# Designing a minibinder against a mycobacterial anti-sigma factor antagonist

A methionine at the end of a target helix presents its flexible, sulfur-containing side chain at one side of this site. Around it lie aliphatic residues and a cluster of serines, with a phenylalanine and charged groups farther out. The target is an anti-sigma factor antagonist from Mycobacteriaceae, and the binder is an 81-residue helical miniprotein that meets it mainly through its first two helices.

Target sequence: MIPQRDDHTLVLQVTGDLDVLTAPTLATHLDIGLTGGPSVLIVDLTEVDFLSSAGISVLVETHRLTERADISLRVVADSPATSRPIRLMNVDEIIDLYPSMDEALRGR

Starting binder: NRRKANEYLYKYLLRELEELARKMRRRGYSLDEIRKILVEVYKLFSELLKDEGLIDEDFEELAKDAVDEALEYVEKEEANQ

Predicted structure:
Amino acid sequence: MIPQRDDHTLVLQVTGDLDVLTAPTLATHLDIGLTGGPSVLIVDLTEVDFLSSAGISVLVETHRLTERADISLRVVADSPATSRPIRLMNVDEIIDLYPSMDEALRGR
Amino acid sequence: NRRKANEYLYKYLLRELEELARKMRRRGYSLDEIRKILVEVYKLFSELLKDEGLIDEDFEELAKDAVDEALEYVEKEEANQ
């Protein structure tokens, strides 16, 4: 349950590697950010150079949290390092991928 | 068809695991530490995908094999330096 909700978008930009060593930092930022009760969460992977299974696990857990909270999760990923592993694991079946921040902000 | 999909997944996991293991070695992790961490990470990942209905069969055992092979490869690389 979200105690108070406003219609705002939370954007989390990830840079460098998203793997077992860095995923906890992203998870912490997500926990803090979601406490604010956004209506849309955008996770921007544009600057991510390496996305491992640990990073994808964080995205799947985020999907579970946002779905329960009725928050629209949108992921910006359009590179061999990001969208390819996401699609390989069929995670794009439950998470909407956007080729750019502009597209993600529009929600299309 | 299933056999080919498993072979592709294994090769993908192996490449990812070799890169992760090298990175963790550079950060001072022992091979034993790396094995324990990566096996747990992939076990949880596989469980998540199965729980979400994204895969029919978990790949925990496949991942364990890939971790062992990746660590063997990294160990041999270090011995040749």
């Amino acid at each position: 349950m979200i105690p108070q909700r406003d219609d705002h978008t939370l954007v989390l930009q990830v840079t460098g590697d998203l793997d077992v060593l860095t995923a906890p930092t992203l998870a912490t930022h997500l926990d803090i950010g979601l406490t604010g009760g956004p209506s849309v969460l955008i996770v921007d992977l544009t600057e991510v150079d390496f996305l491992s299974s640990a990073g994808i696990s964080v995205l799947v857990e985020t999907h579970r949290l946002t779905e329960r909270a009725d928050i629209s999760l949108r992921v910006v990923a359009d590179s061999p390092a990001t969208s390819r592993p996401i699609r390989l694991m069929n995670v794009d079946e439950i998470i909407d991928l956007y080729p750019s921040m502009d597209e993600a902000l529009r929600g299309r | 068809n299933r056999r080919k999909a498993n072979e592709y997944l294994y090769k993908y996991l192996l490449r990812e695991l070799e890169e992760l293991a090298r990175k963790m070695r550079r950060r001072g992790y022992s091979l034993d530490e790396i094995r324990k961490i990566l096996v747990e990470v992939y076990k949880l990942f596989s469980e998540l995908l199965k729980d979400e209905g994204l895969i029919d069969e978990d790949f925990e055992e496949l991942a364990k094999d890939a971790v062992d092979e990746a660590l063997e490869y990294v160990e041999k690389e270090e011995a040749n330096q």

All structures and outcomes here are computed rather than measured, so any statement about binding is a prediction from a modelled interface. Each trial is compared with the baseline, the best design up to that point. Target residues are labelled as such, and all others belong to the binder.

## 1. Phe45 to Ser, Leu49 to Asn and Leu54 to Gln

With Phe45 to Ser, Leu49 to Asn and Leu54 to Gln, the modelled interface deteriorates sharply. In the baseline, Phe45 and Leu49 of helix 2 both meet target Met89, while Leu54, in the following loop, lies against target Asn90, Val91, Glu93 and Ile94. The variant cannot be placed reliably. Polar side chains probably cover this largely greasy surface poorly, though the three effects cannot be separated.

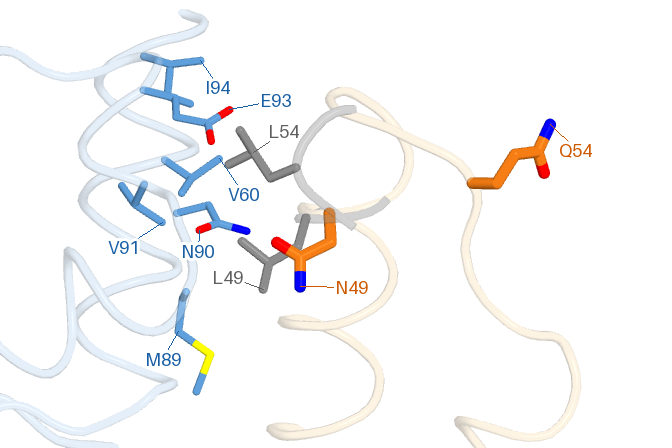
Leu54 to Gln and Leu49 to Asn, overlaid on the earlier pose near target Met89, Val91 and Ile94, with old side chains gray, new ones orange and target residues blue. These views use one predicted model apiece and draw its polar contacts as dashes; the text goes by what most predictions agree on, which may be fewer bonds.

## 2. Glu16 to Asp

Shortening Glu16 to Asp in helix 1 ranks worse. Either acid touches target Phe50 and Ser52 and hydrogen-bonds to the side chain and backbone of target Ser53. Elsewhere, Tyr12 gains hydrogen bonds and Tyr29 leaves target Leu21. The shorter acid may reach its partners less comfortably, but the contacts offer no clear cause.

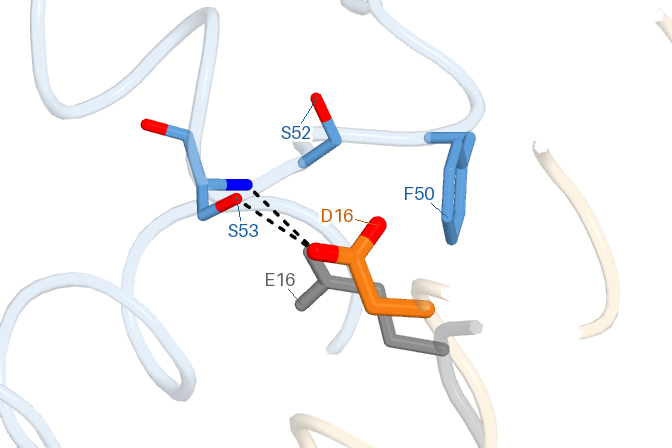
Glu16 to Asp beside target Phe50, Ser52 and Ser53.

## 3. Leu20 to Tyr, Leu48 to Phe and Glu52 to Phe

Leu20 to Tyr, Leu48 to Phe and Glu52 to Phe are together strongly disfavored by the calculation, which finds no dependable binding arrangement. Baseline Leu20 rests against target Asp19, Phe50 and Ser52, Leu48 against target Ser57, Val60 and Glu61, and Glu52 forms a salt bridge with target Arg64. The rings may crowd the interface, and Phe52 cannot replace the charge.

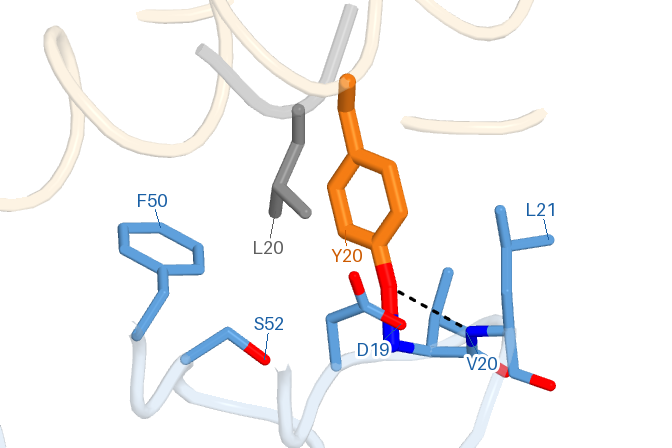
Leu20 to Tyr near target Asp19, Val20, Phe50 and Ser52.

## 4. Tyr8 to Gln

Changing Tyr8 to Gln gives an inferior design by the score. This helix 1 tyrosine has no consistent target partner, and glutamine only grazes target Leu88. Farther away, Glu19, Leu20 and Phe45 lose contact with target Phe50, Ser52 and Ser57, respectively, while Tyr12 and Glu16 gain contacts. Any cost seems indirect.

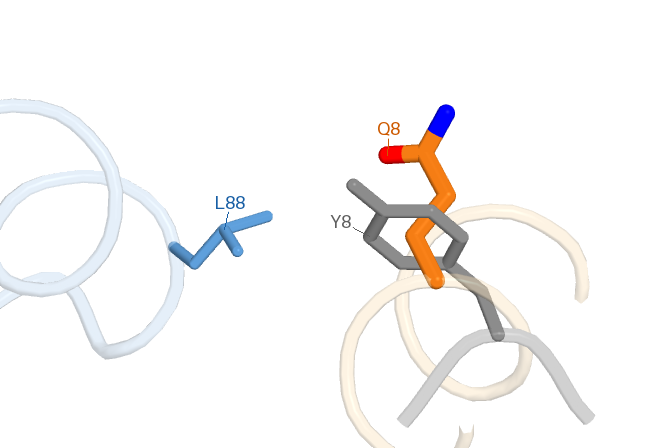
Tyr8 to Gln near target Leu88.

## 5. Glu52 to Gln

For Glu52 to Gln, at the end of helix 2, the modelled interface deteriorates. Glutamine still touches target Arg64 and Ile94, but loses the salt bridge to the arginine and the contact with target Val60. Since the two side chains are nearly the same shape, the missing charge is the likeliest cause.

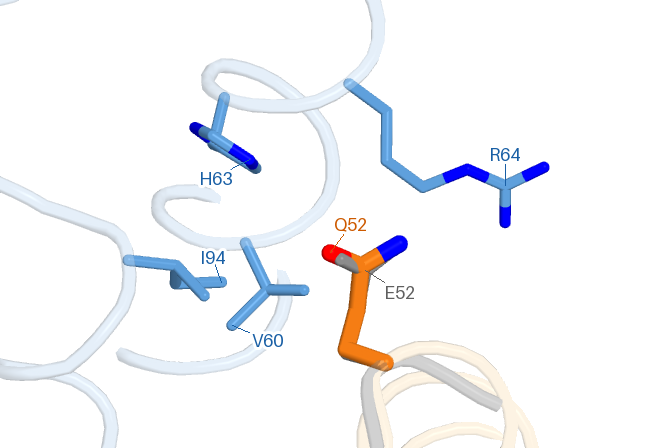
Glu52 to Gln beside target Val60, Arg64 and Ile94.

## 6. Tyr29 to Val

Tyr29 to Val ranks far worse. From the loop after helix 1, tyrosine reaches target Leu21, which valine does not. Glu19 and Leu20 also lose target Phe50, and Leu20 moves from target Ser52 toward target Val20. These shifts suggest that the ring helps position helix 1, beyond making its own contact.

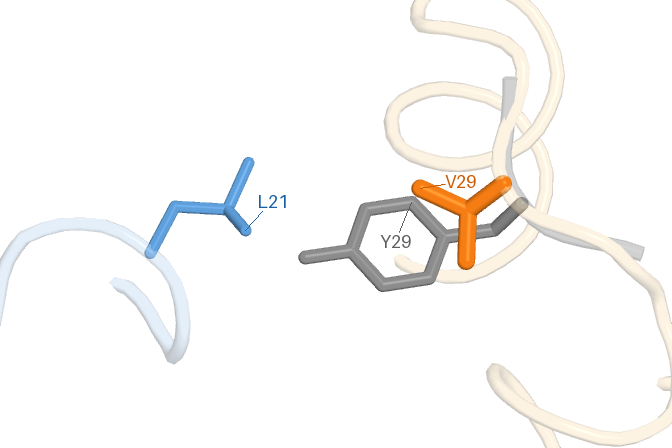
Tyr29 to Val near target Leu21.

## 7. Leu48 to Ser

Replacing Leu48 with Ser is computed to be highly unfavorable. Leucine spans target Ser57, Val60 and Glu61, whereas serine just brushes the valine, and neighboring Leu49 loses target Met89. A small polar residue probably leaves this stretch underfilled and may also weaken helix 2. The starting design is still the baseline.

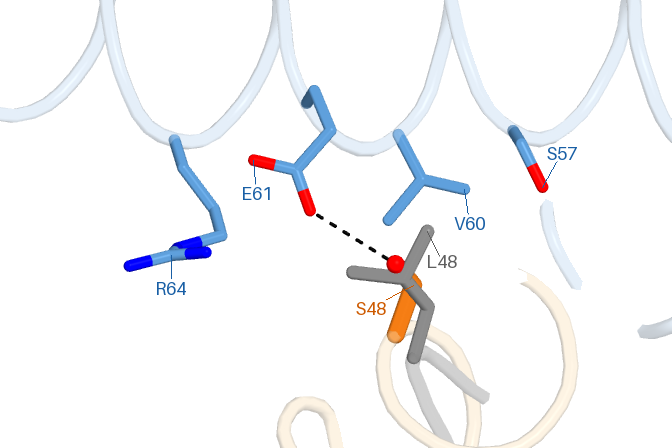
Leu48 to Ser opposite target Ser57, Val60 and Glu61.

## 8. Tyr8 to Ala and Leu20 to Asn

With Tyr8 to Ala and Leu20 to Asn, the modelled interface improves greatly, and both mutations enter the baseline. Ala8 only skims target Leu88. Asn20 gives up leucine's contacts with target Asp19, Phe50 and Ser52, instead touching target Val20 and hydrogen-bonding to its backbone. Tyr12 gains a bond to the backbone of target Leu51, although helix 2 sheds some contacts. An amide plausibly suits this loop's exposed backbone, but neither mutation is tested alone.

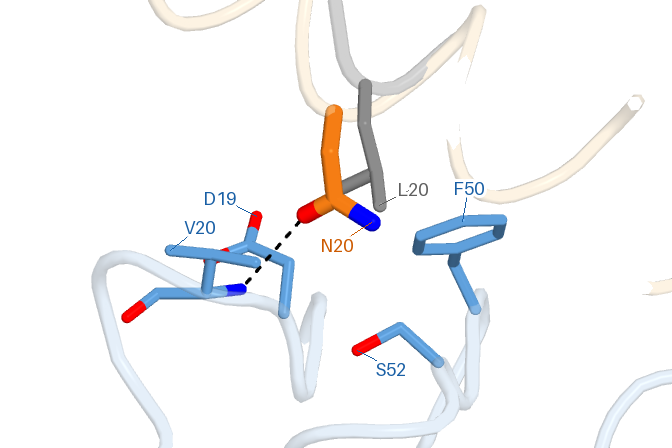
Leu20 to Asn among target Asp19, Val20, Phe50 and Ser52.

## 9. Glu16 to Arg, Lys23 to Arg and Leu49 to Met

The combination of Glu16 to Arg, Lys23 to Arg and Leu49 to Met is much inferior by the score. Arg16 keeps only target Phe50, losing the hydrogen bonds to target Ser53. Lys23 pairs with target Asp17 and Asp19, but Arg23 pairs only with the former. Met49 makes firmer contact than leucine, against target Met89 and Val91. The polar losses probably outweigh that gain.

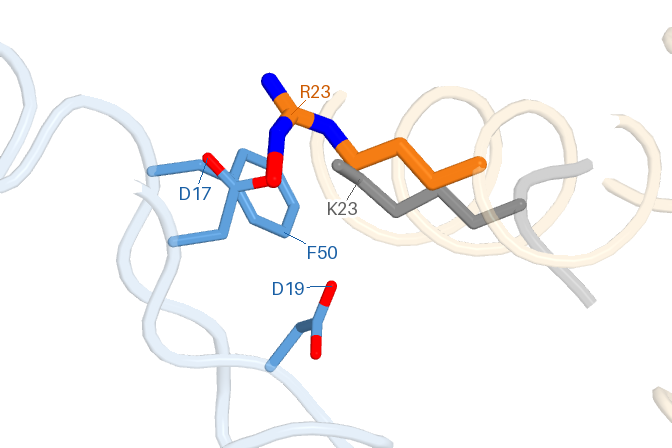
Lys23 to Arg beside target Asp17, Asp19 and Phe50.

## 10. Asn20 to Phe

Asn20 to Phe is disfavored by the calculation. The ring still touches target Val20 but cannot hydrogen-bond to its backbone. Glu19 and Lys23 also lose target Phe50, while Tyr42 gains a bond to target Ser53. The result suggests that a compact polar group suits position 20 better than hydrophobic bulk.

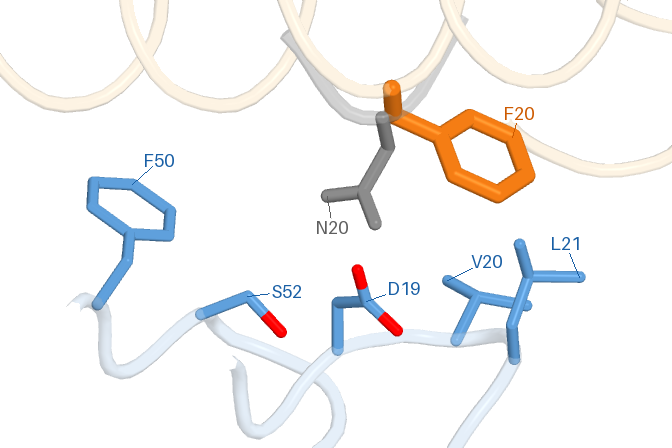
Asn20 to Phe near target Asp19, Val20 and Phe50.

## 11. Leu9 to Gln

Leu9 to Gln, early in helix 1, ranks better and is carried forward. Glutamine retains leucine's contacts with target Leu88 and Met89 and adds a hydrogen bond to the backbone of target Leu88. Along the helix, Tyr12 now bonds to the backbone of target Ser53, and both Glu16 and Asn20 bond to target Ser52. Glutamine seems to offer enough hydrocarbon for the nonpolar surface while its amide anchors the helix.

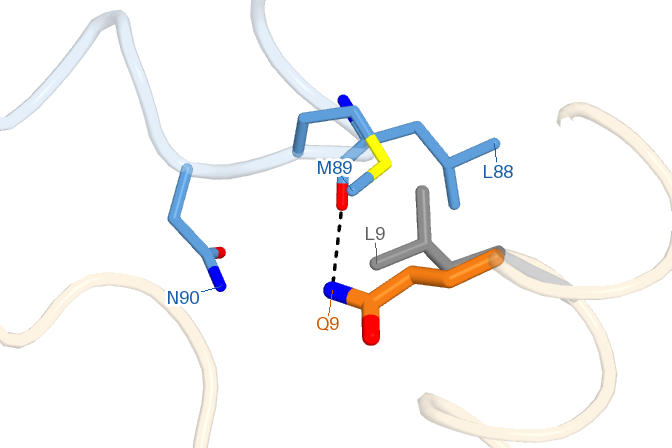
Leu9 to Gln beside target Leu88, Met89 and Asn90.

## 12. Arg2 to Lys

Arg2 to Lys leaves the ranking essentially unchanged, and the baseline keeps arginine. Neither residue makes lasting contact with the target from the N-terminal loop, and the charge is preserved, so little effect is expected.

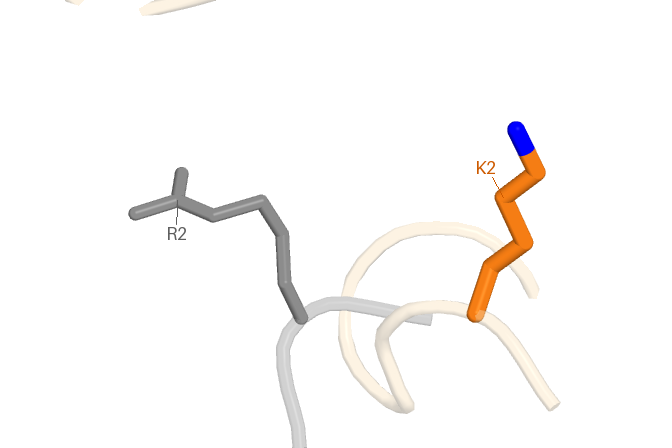
Arg2 to Lys, with the old binder overlaid on the new pose and no target residue near enough to draw.

## 13. Tyr12 to His, Met24 to Leu and Leu44 to His

Tyr12 to His, Met24 to Leu and Leu44 to His come out about level with the baseline and are not adopted. His12 keeps target Pro85 and Leu88 but loses target Ile56 and Met89, along with tyrosine's bonds to the backbone of target Leu51 and Ser53. Leu24 adds target Val20 to methionine's contact with target Leu21. His44 hydrogen-bonds to target Glu61, which leucine only brushes. Gains and losses may cancel.

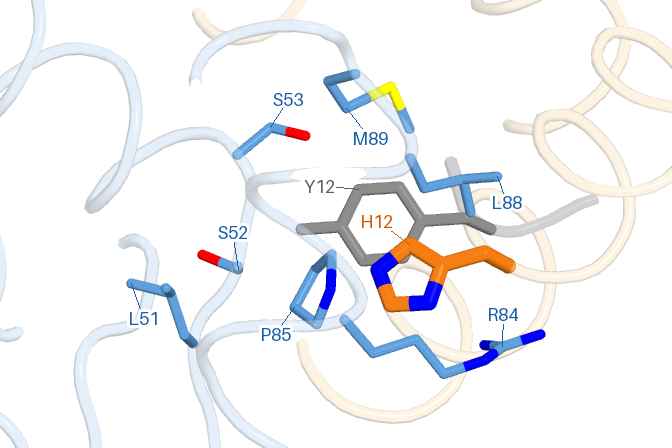
Tyr12 to His near target Leu51, Ser53, Pro85, Leu88 and Met89.

## 14. Met24 to Leu, Leu31 to Trp and Asp51 to Glu

Together, Met24 to Leu, Leu31 to Trp and Asp51 to Glu are superior by the score, and all three join the baseline. Leu24 again covers target Val20 and Leu21. The longer Glu51 keeps the salt bridge to target Arg64 and also lies against that side chain. Position 31, in helix 2, stays clear of the target with either residue. Arg3 gains a salt bridge to target Glu93, and Leu13 reaches target Met89. No single mutation can be credited. Tyr29 loses target Leu21 here, so that contact alone is unlikely to explain trial 6.

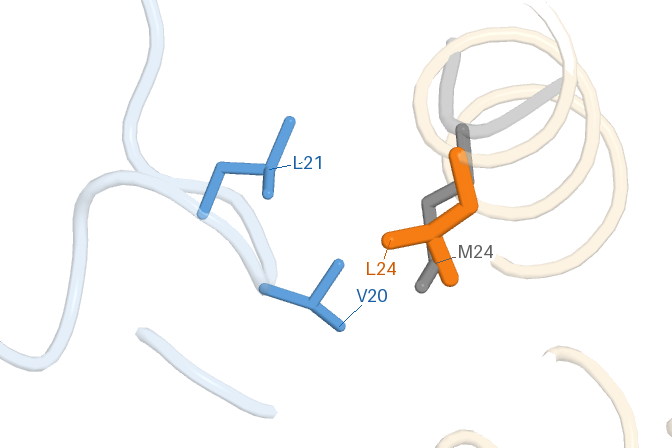
Met24 to Leu against target Val20 and Leu21.

## 15. Ala8 to Thr, Arg27 to Lys and Leu48 to Val

After Ala8 to Thr, Arg27 to Lys and Leu48 to Val, the design ranks worse. Thr8 meets target Leu88 more fully, and Lys27 keeps arginine's contact with target Leu21. Val48 trades target Ser57 for target Val60, retains target Glu61 and bonds through its backbone to target Arg64. However, Arg3 loses target Glu93 and Leu49 loses target Val91. The shorter, branched valine may seat helix 2 less well, though its effect is not isolated.

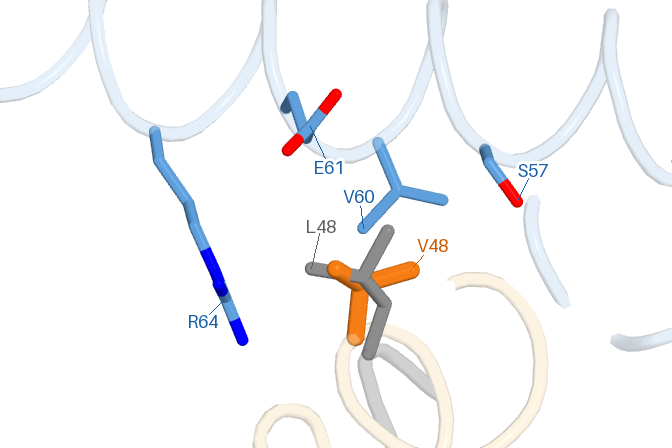
Leu48 to Val opposite target Ser57, Val60, Glu61 and Arg64.

## 16. Val41 to Ser, Leu48 to Ala and Leu54 to Val

Val41 to Ser, Leu48 to Ala and Leu54 to Val are computed to be unfavorable as a set. In helix 2, Ser41 only grazes valine's partners, target Val20 and Ala54, and Ala48 touches target Val60 in place of target Ser57 and Glu61. Val54 keeps target Asn90 and Ile94 but loses target Val91 and Glu93, as well as its backbone bond to the asparagine. Reduced nonpolar coverage is the probable cost.

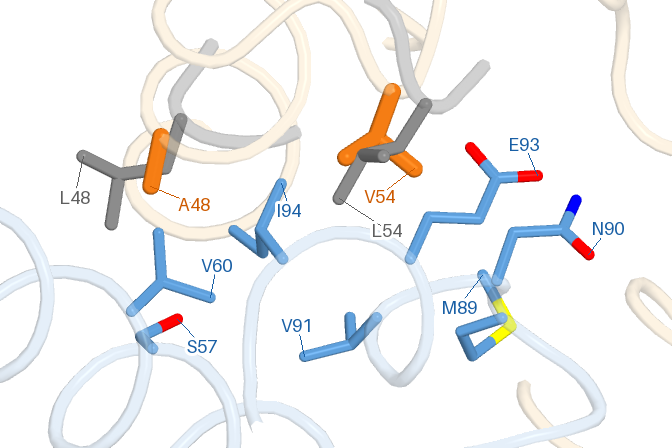
Leu54 to Val and Leu48 to Ala near target Ser57, Val60, Asn90, Val91 and Ile94.

## 17. Tyr12 to Asp, Leu49 to Pro and Leu54 to Val

With Tyr12 to Asp, Leu49 to Pro and Leu54 to Val, the modelled interface deteriorates severely, and no trustworthy complex emerges. Aspartate puts a charge where tyrosine covers target Pro85, Leu88 and Met89. Proline replaces a leucine touching target Met89 and Val91 and likely distorts helix 2. Val54 is compatible with a defined complex in trial 16, so the other two mutations are the stronger suspects.

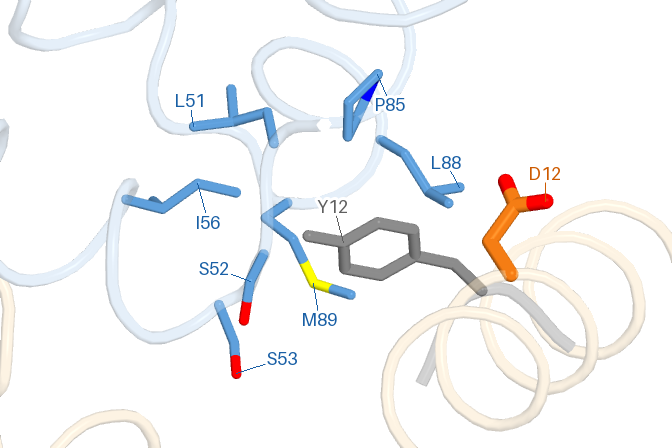
Tyr12 to Asp, overlaid on the earlier pose near target Leu51, Ser53, Pro85, Leu88 and Met89.

## The resulting design

The best design comes from trial 14 and carries Tyr8 to Ala, Leu9 to Gln, Leu20 to Asn, Met24 to Leu, Leu31 to Trp and Asp51 to Glu. It ranks far better than the start, and its interface is predicted with confidence.

Final binder: NRRKANEAQYKYLLRELEENARKLRRRGYSWDEIRKILVEVYKLFSELLKEEGLIDEDFEELAKDAVDEALEYVEKEEANQ

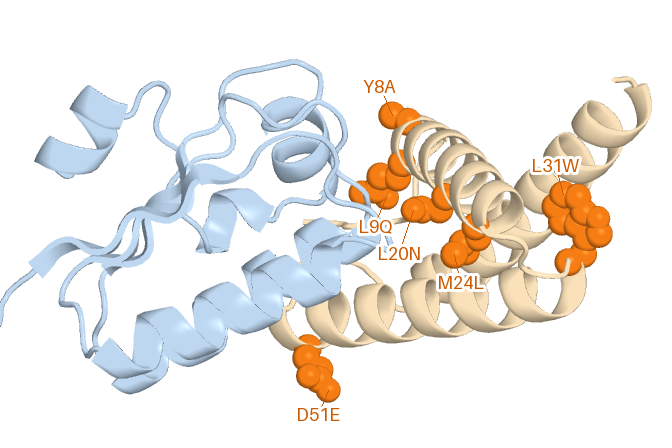
The final complex, with the target pale blue, the binder pale orange and side chains that differ from the start as orange spheres.

## What this target wants

The predictions favor nonpolar cover around target Met89, Val91 and Ile94, supplied by Leu13, Phe45, Leu49, Leu54 and Phe59 of helix 3. Leucine is preferred at position 48, since every variant replacing it ranks worse. Leu24 and Val41 cover target Val20.

Along helix 1, the calculations favor side chains that both touch and hydrogen-bond: Gln9 at the backbone of target Leu88, Tyr12 at the backbone of target Leu51 and Ser53, Glu16 at target Ser52 and Ser53, and Asn20 at the backbone of target Val20. Complementary charges frame the site, with Lys23 facing target Asp17 and Asp19, and Glu51 and Glu52 facing target Arg64.

The predictions argue against shortening Glu16, neutralizing Glu52, placing an aromatic ring at position 20, or shrinking Leu48 or Tyr29. On evidence from combined mutations only, they also disfavor arginine at 16, aspartate at 12, proline at 49 and polar replacements across Phe45, Leu49 and Leu54.